# A Helical Minibinder on FlgN

A lone tryptophan sits among the helices that form this site on FlgN from Christensenella hongkongensis, the target of a 75-residue minibinder. Nothing here is measured: structures and binding effects alike are computational predictions.

Target: MVERLVGALDQLSALYEKMLELSTRKNECIVKSDVQAVGDIVKEEWLLLSEIGKAEEERARVVCEIDAGVVAGTENITVQNVIDAAQGEEKKRLSAVVDRLKALIDMQKKLNAESRALIELQLQYVDFMINTFLKEPQVSNIYGNSGIVEETETEHKGIIDNQV

Starting binder: DKFKKKLLKKLKEKYILLFYVQVELRADIGGASKSLLKGIDGEKPDDDEEEDEKKFKKALKKLDKKKAKIKKLIS

This is the structural model for those sequences.
């Protein structure tokens, strides 16, 4: 039973390693504005997330089987509960796999934060481009223009070429 | 005129990029990680996780506003 749990945790770790690789490439492609590559990677991430879900179901099933074999449980046990009850080499192997998986999850969390930061930079760049697009040789220096531009809604943005 | 066409093409590319990034943001990789950590430790996310979720929702709102602006410009 513990060997199956170690195997399920190793599978989750392998999938998170693949997710880290995909997310790293995605961030590089966001910087390059390679829209096609970003789109393809997002689809791959979505598929990989489905595989992570399946592996998590297997991990949960194995823990449930361990719980049923030990106690007619009234509460759901965790992987940490299995580790706490384990001894010797089984405890060492479980702890190592869990520590590795947690480290991978933490790295993924940092990559997601980087993705969010890159999105904010892209939004700032869009703001700059919109302001440049609306700027003409005769454009007045309207103070608060970014706010005014956002509130000055014109349904003909393609016609804005000749407007403030 | 070539400058304006080039700018509109870049805006269209950014619009498509933001759409794909929005799809990724909504795939909820963070939610999957949260569920897995709950199964491992049983711990609820701390205040940092709640603050991160609030920031995430704010980012989605900003993204929707930018998409609307770009859509008007490229239409």
């Amino acid at each position: 039973m513990v060997e199956r749990l170690v195997g399920a945790l190793d599978q989750l770790s392998a999938l998170y390693e693949k997710m880290l690789e995909l997310s790293t490439r995605k961030n590089e492609c966001i910087v390059k504005s390679d829209v096609q590559a970003v789109g393809d990677i997002v689809k791959e991430e979505w598929l990989l997330l489905s595989e992570i879900g399946k592996a998590e179901e297997e991990r949960a099933r194995v823990v449930c089987e361990i719980d049923a074999g030990v106690v007619a449980g009234t509460e759901n046990i965790t992987v940490q509960n299995v580790i706490d009850a384990a001894q010797g080499e089984e405890k060492k192997r479980l702890s190592a796999v869990v520590d590795r998986l947690k480290a991978l999850i933490d790295m993924q969390k940092k990559l997601n934060a980087e993705s969010r930061a890159l999105i904010e930079l892209q939004l700032q760049y869009v703001d700059f481009m919109i302001n440049t697009f609306l700027k003409e040789p005769q454009v007045s220096n309207i103070y608060g223009n970014s706010g005014i531009v956002e509130e000055t809604e014109t349904e003909h943005k393609g016609i804005i070429d000749n407007q403030v | 005129d070539k400058f304006k066409k080039k700018l509109l093409k870049k805006l269209k590319e950014k619009y498509i990029l933001l759409f794909y990034v929005q799809v990724e943001l909504r795939a909820d990789i963070g939610g999957a990680s949260k569920s897995l950590l709950k199964g491992i430790d049983g711990e609820k996310p701390d205040d940092d996780e709640e603050e991160d979720e609030k920031k995430f929702k704010k980012a989605l709102k900003k993204l929707d506003k930018k998409k609307a602006k770009i859509k008007k410009l490229i239409s």

The binder's first helix runs past that tryptophan, Trp46. At one end, binder Lys4 and Leu8 rest on target Phe133. Toward the other, binder Ile29, Leu36 and Leu37 meet largely nonpolar side chains, and the backbone of Gly39 and Ile40 hydrogen-bonds to the target's. Every swap is made in the incumbent, the best binder so far, and each mutant is judged against it.

## Along the first helix

Engineered together into the starting binder, tyrosine in place of Lys14, leucine in place of Gly30 and tryptophan in place of Gly39 loosen predicted binding. Tyr14 reaches target Val35, Leu30 meets target Lys109, and Trp39 lies against target Leu5, Leu9 and Arg59. However, the binder shifts, losing hydrogen bonds to target Tyr16 and Gln80. The added bulk may cost more in fit than it supplies in surface.

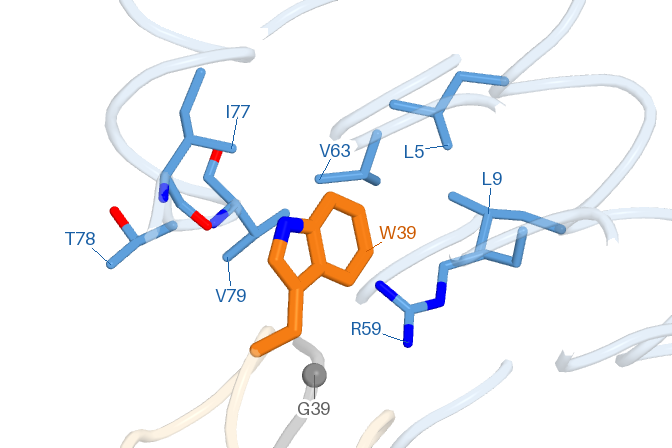
Tryptophan in place of Gly39 near target Leu5, Leu9 and Arg59, with the old side chain gray, the new orange and target residues blue. In every panel, a dashed line is a polar contact in that particular model; the text follows the consensus of the predictions, so the two can differ.

With asparagine in place of Arg26 and glutamate in place of Asp52, the modelled interface binds better. Neither old residue has a steady partner. Asn26 hydrogen-bonds to the backbone of target Asn112 and lies against Arg116, which binder Glu52 just grazes. Removing a positive charge beside an arginine plausibly helps too, though the swaps are not tested separately. Both are kept.

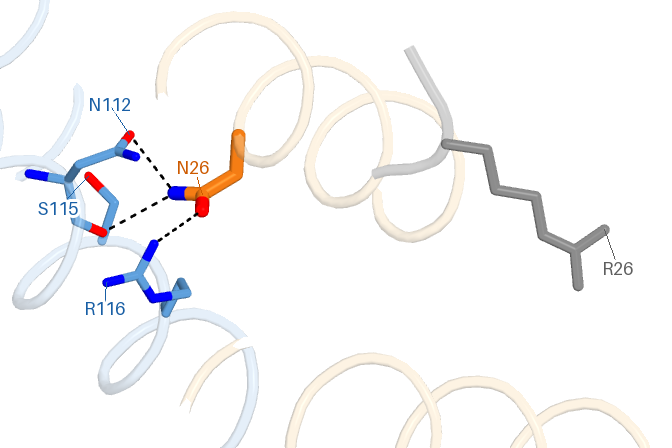
Asparagine in place of Arg26 near target Asn112 and Arg116, with the old binder laid onto the new pose.

For predicted binding, the combination of alanine in place of Lys4, arginine in place of Lys5 and histidine in place of Tyr15 is neutral. Ala4 and Arg5 have no steady partners. The smaller ring at 15 keeps target Val35 but leaves Gln122 and Val126. Binder Phe19 picks up target Gln122, perhaps compensating.

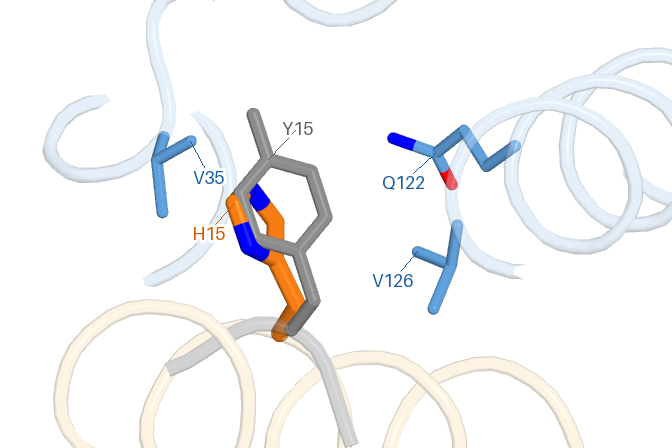
Histidine in place of Tyr15 near target Val35, Gln122 and Val126.

One would expect the mutant with leucine in place of Ile40 to bind just as tightly as the incumbent. The side chain trades target Lys102 for Val79, while the backbone hydrogen bonds to target Val79 and Gln80, which either isomer can make, persist. Ile40 stays.

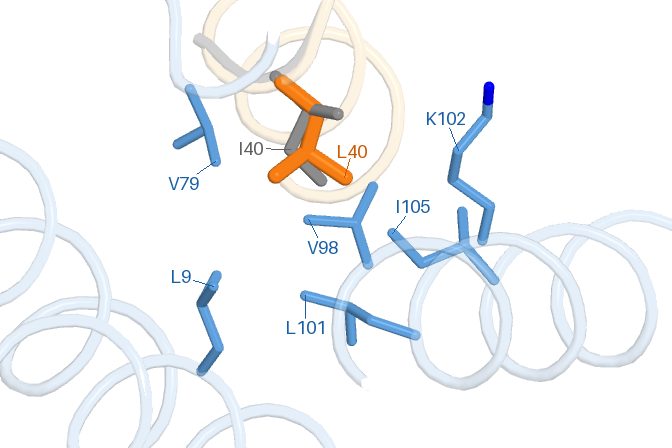
Leucine in place of Ile40 near target Val79, Leu101 and Lys102.

## The Trp46 surface and its flanks

Computed affinity with phenylalanine in place of Leu25 turns out higher. Leucine touches target Val42, Glu45 and Trp46; the ring gives up Val42 but extends to Met19 and Leu49. A broad aromatic face probably covers this mostly nonpolar patch more fully. Phe25 joins the incumbent.

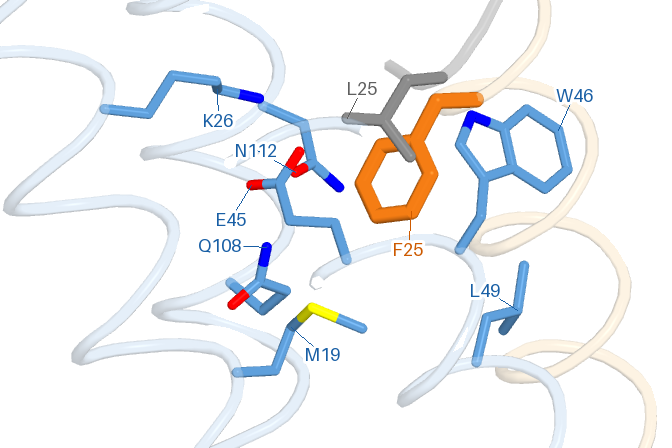
Phenylalanine in place of Leu25 near target Met19, Trp46 and Leu49.

Built into the incumbent, tryptophan in place of Lys5 and aspartate in place of Val23 preserve predicted binding. Trp5 spreads from target Leu134 onto Ile130, Lys135 and Glu136, and Asp23 turns a glancing contact with target Arg116 into a salt bridge. Binder Leu8 loses target Phe133, which may offset these gains. Neither swap is retained.

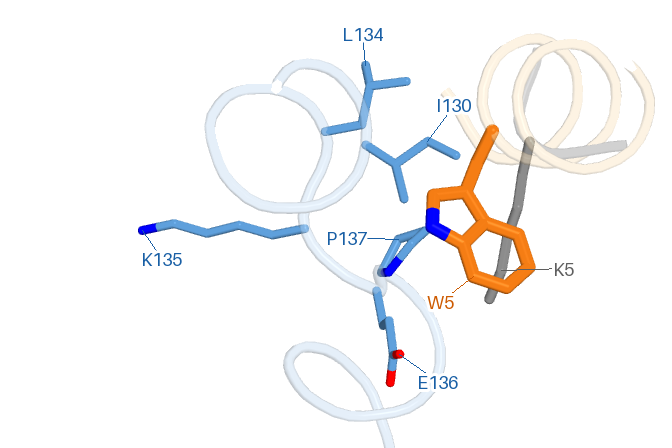
Tryptophan in place of Lys5 near target Ile130, Leu134 and Glu136.

For the mutant with asparagine in place of Ile29, leucine in place of Ser33 and threonine in place of Leu37, the modelled interface binds far worse. Asn29 hydrogen-bonds to target Asn112 but abandons Met19 and Gln108. Leu33 adds packing yet cannot make serine's hydrogen bond to target Tyr16, and Thr37 only brushes target Ile105, where leucine rested. Each swap reverses the polarity of its position, and any could contribute.

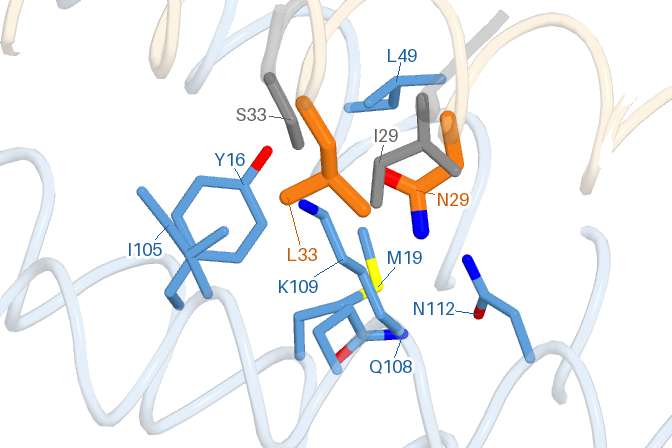
Asparagine in place of Ile29 and leucine in place of Ser33 near target Tyr16, Met19 and Asn112.

For predicted binding, alanine in place of Gln22, valine in place of Ala59 and glutamate in place of Lys69 are jointly detrimental. Gln22 hydrogen-bonds to target Lys26 and lies along Ser115, Arg116 and Ile119, whereas alanine scarcely reaches Ile119. That loss seems to outweigh Val59's new contact with target Glu120 and Glu69's faint ones with target Ile130 and Lys135.

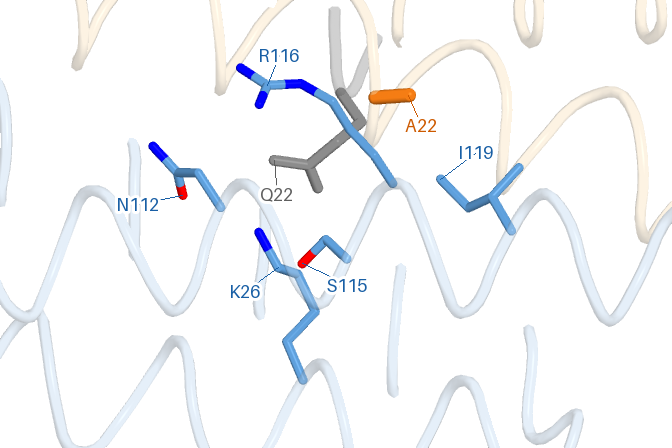
Alanine in place of Gln22 near target Lys26, Arg116 and Ile119.

One would expect the mutant with glutamate in place of Ile29, threonine in place of Ile40 and arginine in place of Lys58 to bind far more weakly. Glu29 hydrogen-bonds to target Tyr16 and Asn112 but leaves Met19, and those bonds may not repay stripping water from a carboxylate. Position 40 also loses its backbone bond to target Gln80, so the cause may be shared. Arg58 finds no steady partner.

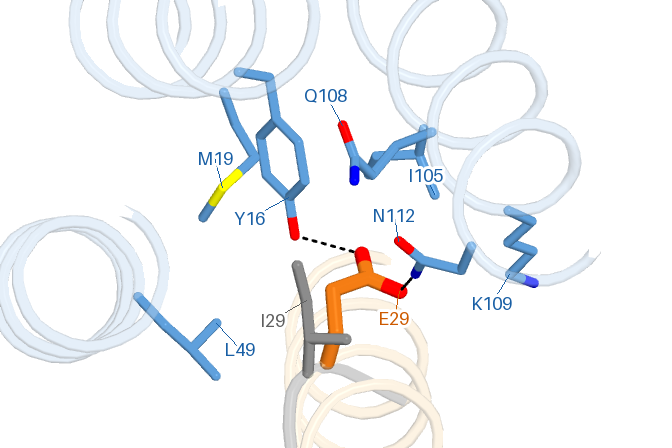
Glutamate in place of Ile29 near target Tyr16, Met19 and Asn112.

## From Val35 and Ile119 to the Phe133 edge

Computed affinity with glutamine in place of Tyr15, methionine in place of Leu18 and asparagine in place of Ser35 turns out lower. Tyr15 hydrogen-bonds to the target's Ser33 and spans its Val35, Gln122, Leu123 and Val126; glutamine keeps only Leu123. Met18 retains leucine's partners and position 35 still grazes target Glu56, making the missing ring a likely, though unisolated, cause.

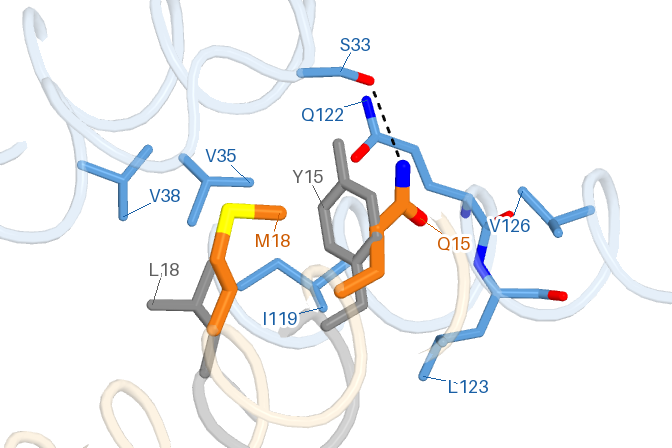
Glutamine in place of Tyr15 and methionine in place of Leu18 near target Val35, Ile119 and Leu123.

Introduced into the incumbent, arginine in place of Lys4 preserves predicted binding. Lysine only skims target Phe133, and arginine holds nothing steadily. Binder Leu8 also slips off that ring, suggesting some tolerance at this edge. Lys4 stays.

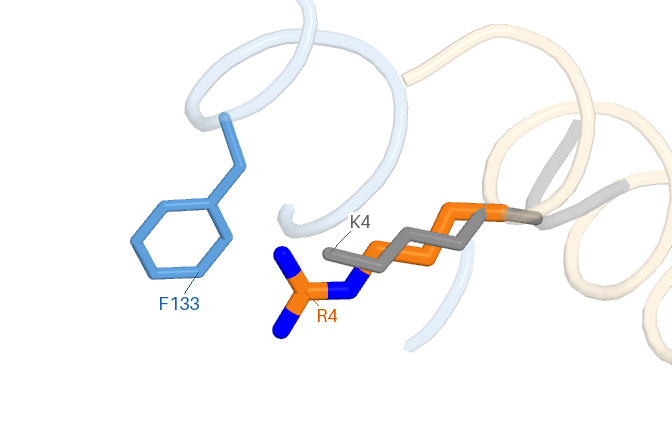
Arginine in place of Lys4 near target Phe133.

With tyrosine in place of Leu18 and aspartate in place of Gln22, the modelled interface binds far worse. Tyr18 leaves target Ile119 for Val35 and Gly39. Asp22 forms a salt bridge with target Arg116 but gives up Lys26 and Ser115. The new charge pair apparently cannot make up for the fit of the original side chains.

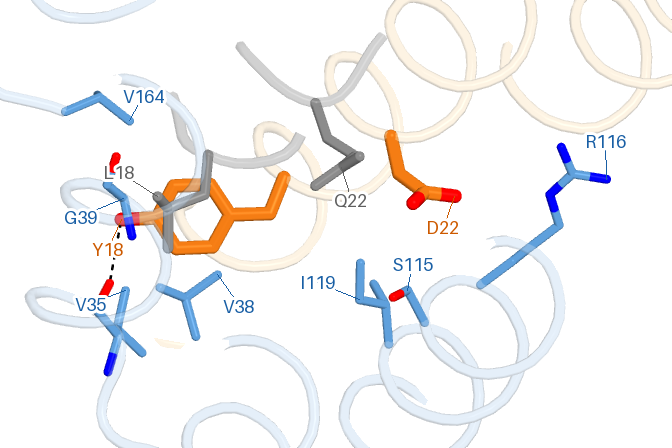
Aspartate in place of Gln22 and tyrosine in place of Leu18 near target Val35, Arg116 and Ile119.

For predicted binding, isoleucine in place of Leu18, leucine in place of Phe25 and glutamate in place of Asp41 are together strongly detrimental. Ile18 loses target Ile119 and Leu25 withdraws from target Met19 and Leu49, while Glu41 keeps the salt bridge to target Lys102. Undoing the earlier gain at 25 probably explains part of the drop. The binder also shifts, shedding contacts near its N-terminus.

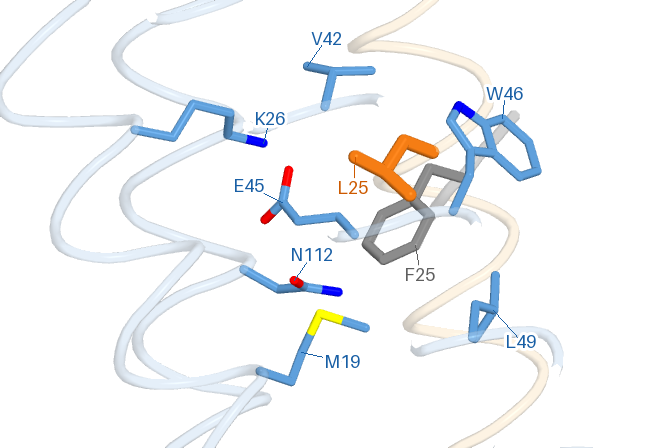
Leucine in place of Phe25 near target Met19, Trp46 and Leu49.

## The Val79 backbone and the Tyr16 patch

One would expect the mutant with alanine in place of Gly39 and leucine in place of Ile40 to bind as tightly as the incumbent. Backbone hydrogen bonds to target Val79 and Gln80 survive, so a methyl group seems to fit at 39. Leu40 adds target Val98 and Leu101 to no evident advantage, and neither swap is kept.

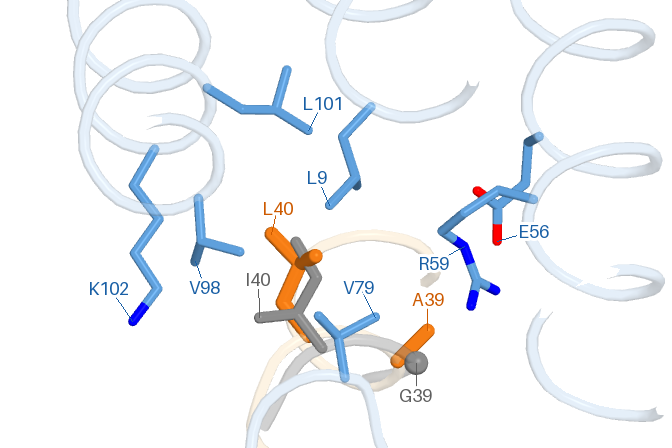
Leucine in place of Ile40 and alanine in place of Gly39 near target Val79, Val98 and Leu101.

Computed affinity with leucine in place of Phe19, arginine in place of Glu24 and leucine in place of Ile29 turns out higher. Leu19 keeps target Ile119 and Glu120 while releasing Arg116. Arg24, like glutamate, lies on target Trp46, where a cation may better suit the electron-rich ring. Leu29 holds isoleucine's partners and adds target Tyr16, perhaps because it branches farther from the backbone. No single swap can take the credit, and all three are carried forward.

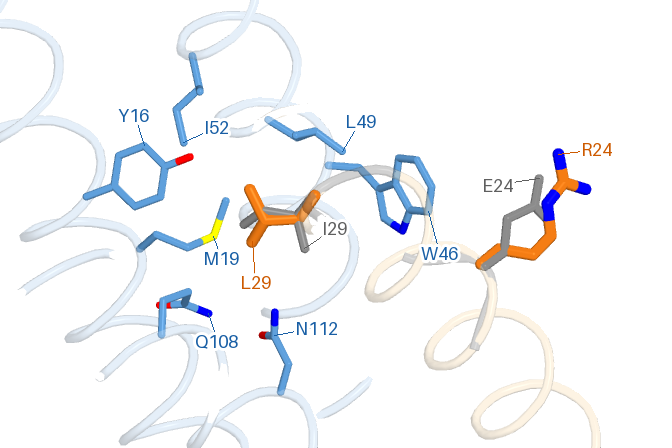
Leucine in place of Ile29 and arginine in place of Glu24 near target Tyr16, Met19 and Trp46.

## From mid-helix to the binder's N-terminus

Engineered into the incumbent, arginine in place of Lys14 preserves predicted binding. Both long, positive side chains lean on target Val35, which offers no charge to distinguish them. Lys14 remains.

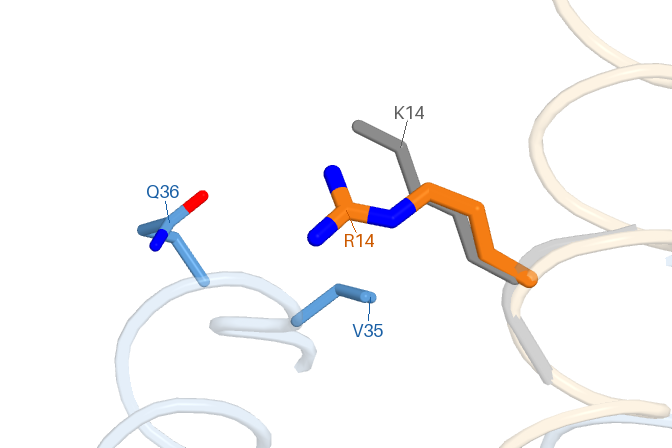
Arginine in place of Lys14 near target Val35 and Gln36.

For the mutant with serine in place of Gln22, the modelled interface binds far worse. Serine still hydrogen-bonds to target Lys26, but the packing against Ser115, Arg116 and Ile119 disappears and the binder shifts. This lone swap suggests that glutamine's length matters beyond its hydrogen bond, consistent with the mutants carrying the shorter alanine and aspartate.

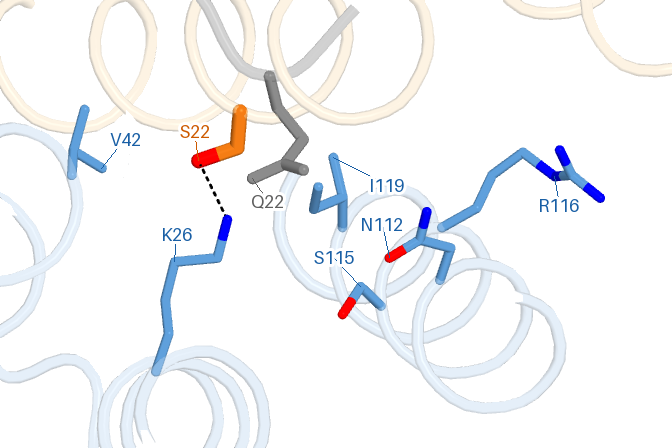
Serine in place of Gln22 near target Lys26, Ser115 and Ile119.

For predicted binding, arginine in place of Lys4 with proline in place of Leu18 is strongly detrimental. Arg4 leaves target Phe133 to hydrogen-bond with the backbone of Lys135, while Pro18 loses both target Val38 and Ile119. Proline lacks the amide hydrogen that a helix needs, and is the likelier cause, since Arg4 alone is neutral in an earlier incumbent.

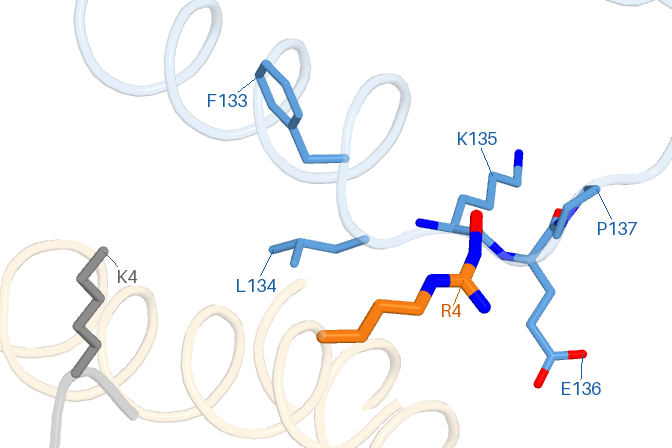
Arginine in place of Lys4 near target Phe133 and Lys135, with the old binder laid onto the new pose.

One would expect the mutant with serine in place of Asp1 to bind just as tightly as the incumbent. Neither residue, at the tip of the chain, steadily engages the target, and the swap is not adopted.

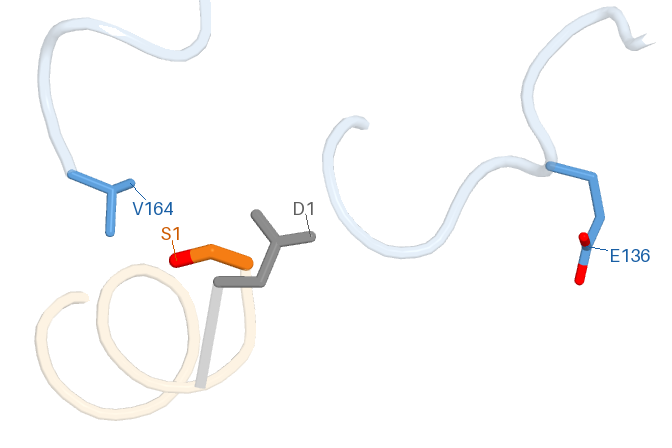
Serine in place of Asp1, shown with target Glu136 and Val164.

## The whole interface

The best design carries Leu19, Arg24, Phe25, Asn26, Leu29 and Glu52. It is predicted to bind far better than the starting binder, and its interface is modelled with confidence.

Final binder: DKFKKKLLKKLKEKYILLLYVQVRFNADLGGASKSLLKGIDGEKPDDDEEEEEKKFKKALKKLDKKKAKIKKLIS

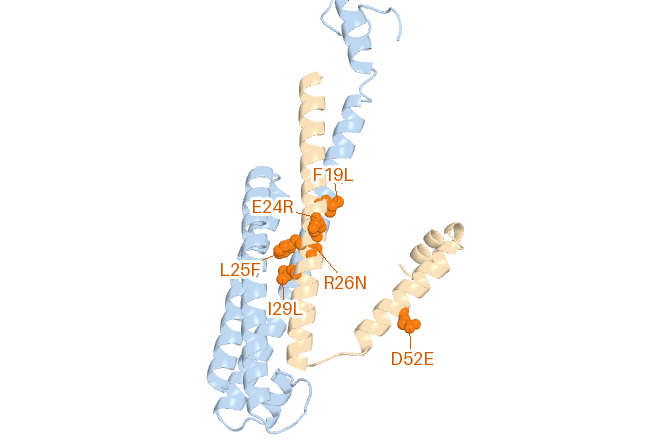
The final complex, with the target pale blue, the binder pale orange and side chains that differ from the start as orange spheres.

The predictions favor a long helix with closely fitted side chains in its middle. Single swaps give the clearest evidence: phenylalanine at binder position 25 to cover target Met19, Trp46 and Leu49, and glutamine at 22 to bond with target Lys26 while lying along Ser115, Arg116 and Ile119. Grouped swaps suggest leucine at 29 beside target Tyr16, asparagine at 26 against target Asn112, leucine at 18 between target Val38 and Ile119, a ring at 15, and possibly arginine at 24.

Farther along, the favored design keeps binder Ser33 bonded to target Tyr16, binder Leu36 and Leu37 on target Ile105, backbone bonds from positions 39 and 40 to target Val79 and Gln80, and binder Asp41 paired with target Lys102. Binder positions 1, 4 and 5 appear tolerant.

The predictions disfavor short side chains at 22 and, less directly, polar ones at 29, proline at 18 and great bulk at 39. An added hydrogen bond or salt bridge is a poor bet on this surface when it comes at the expense of existing packing.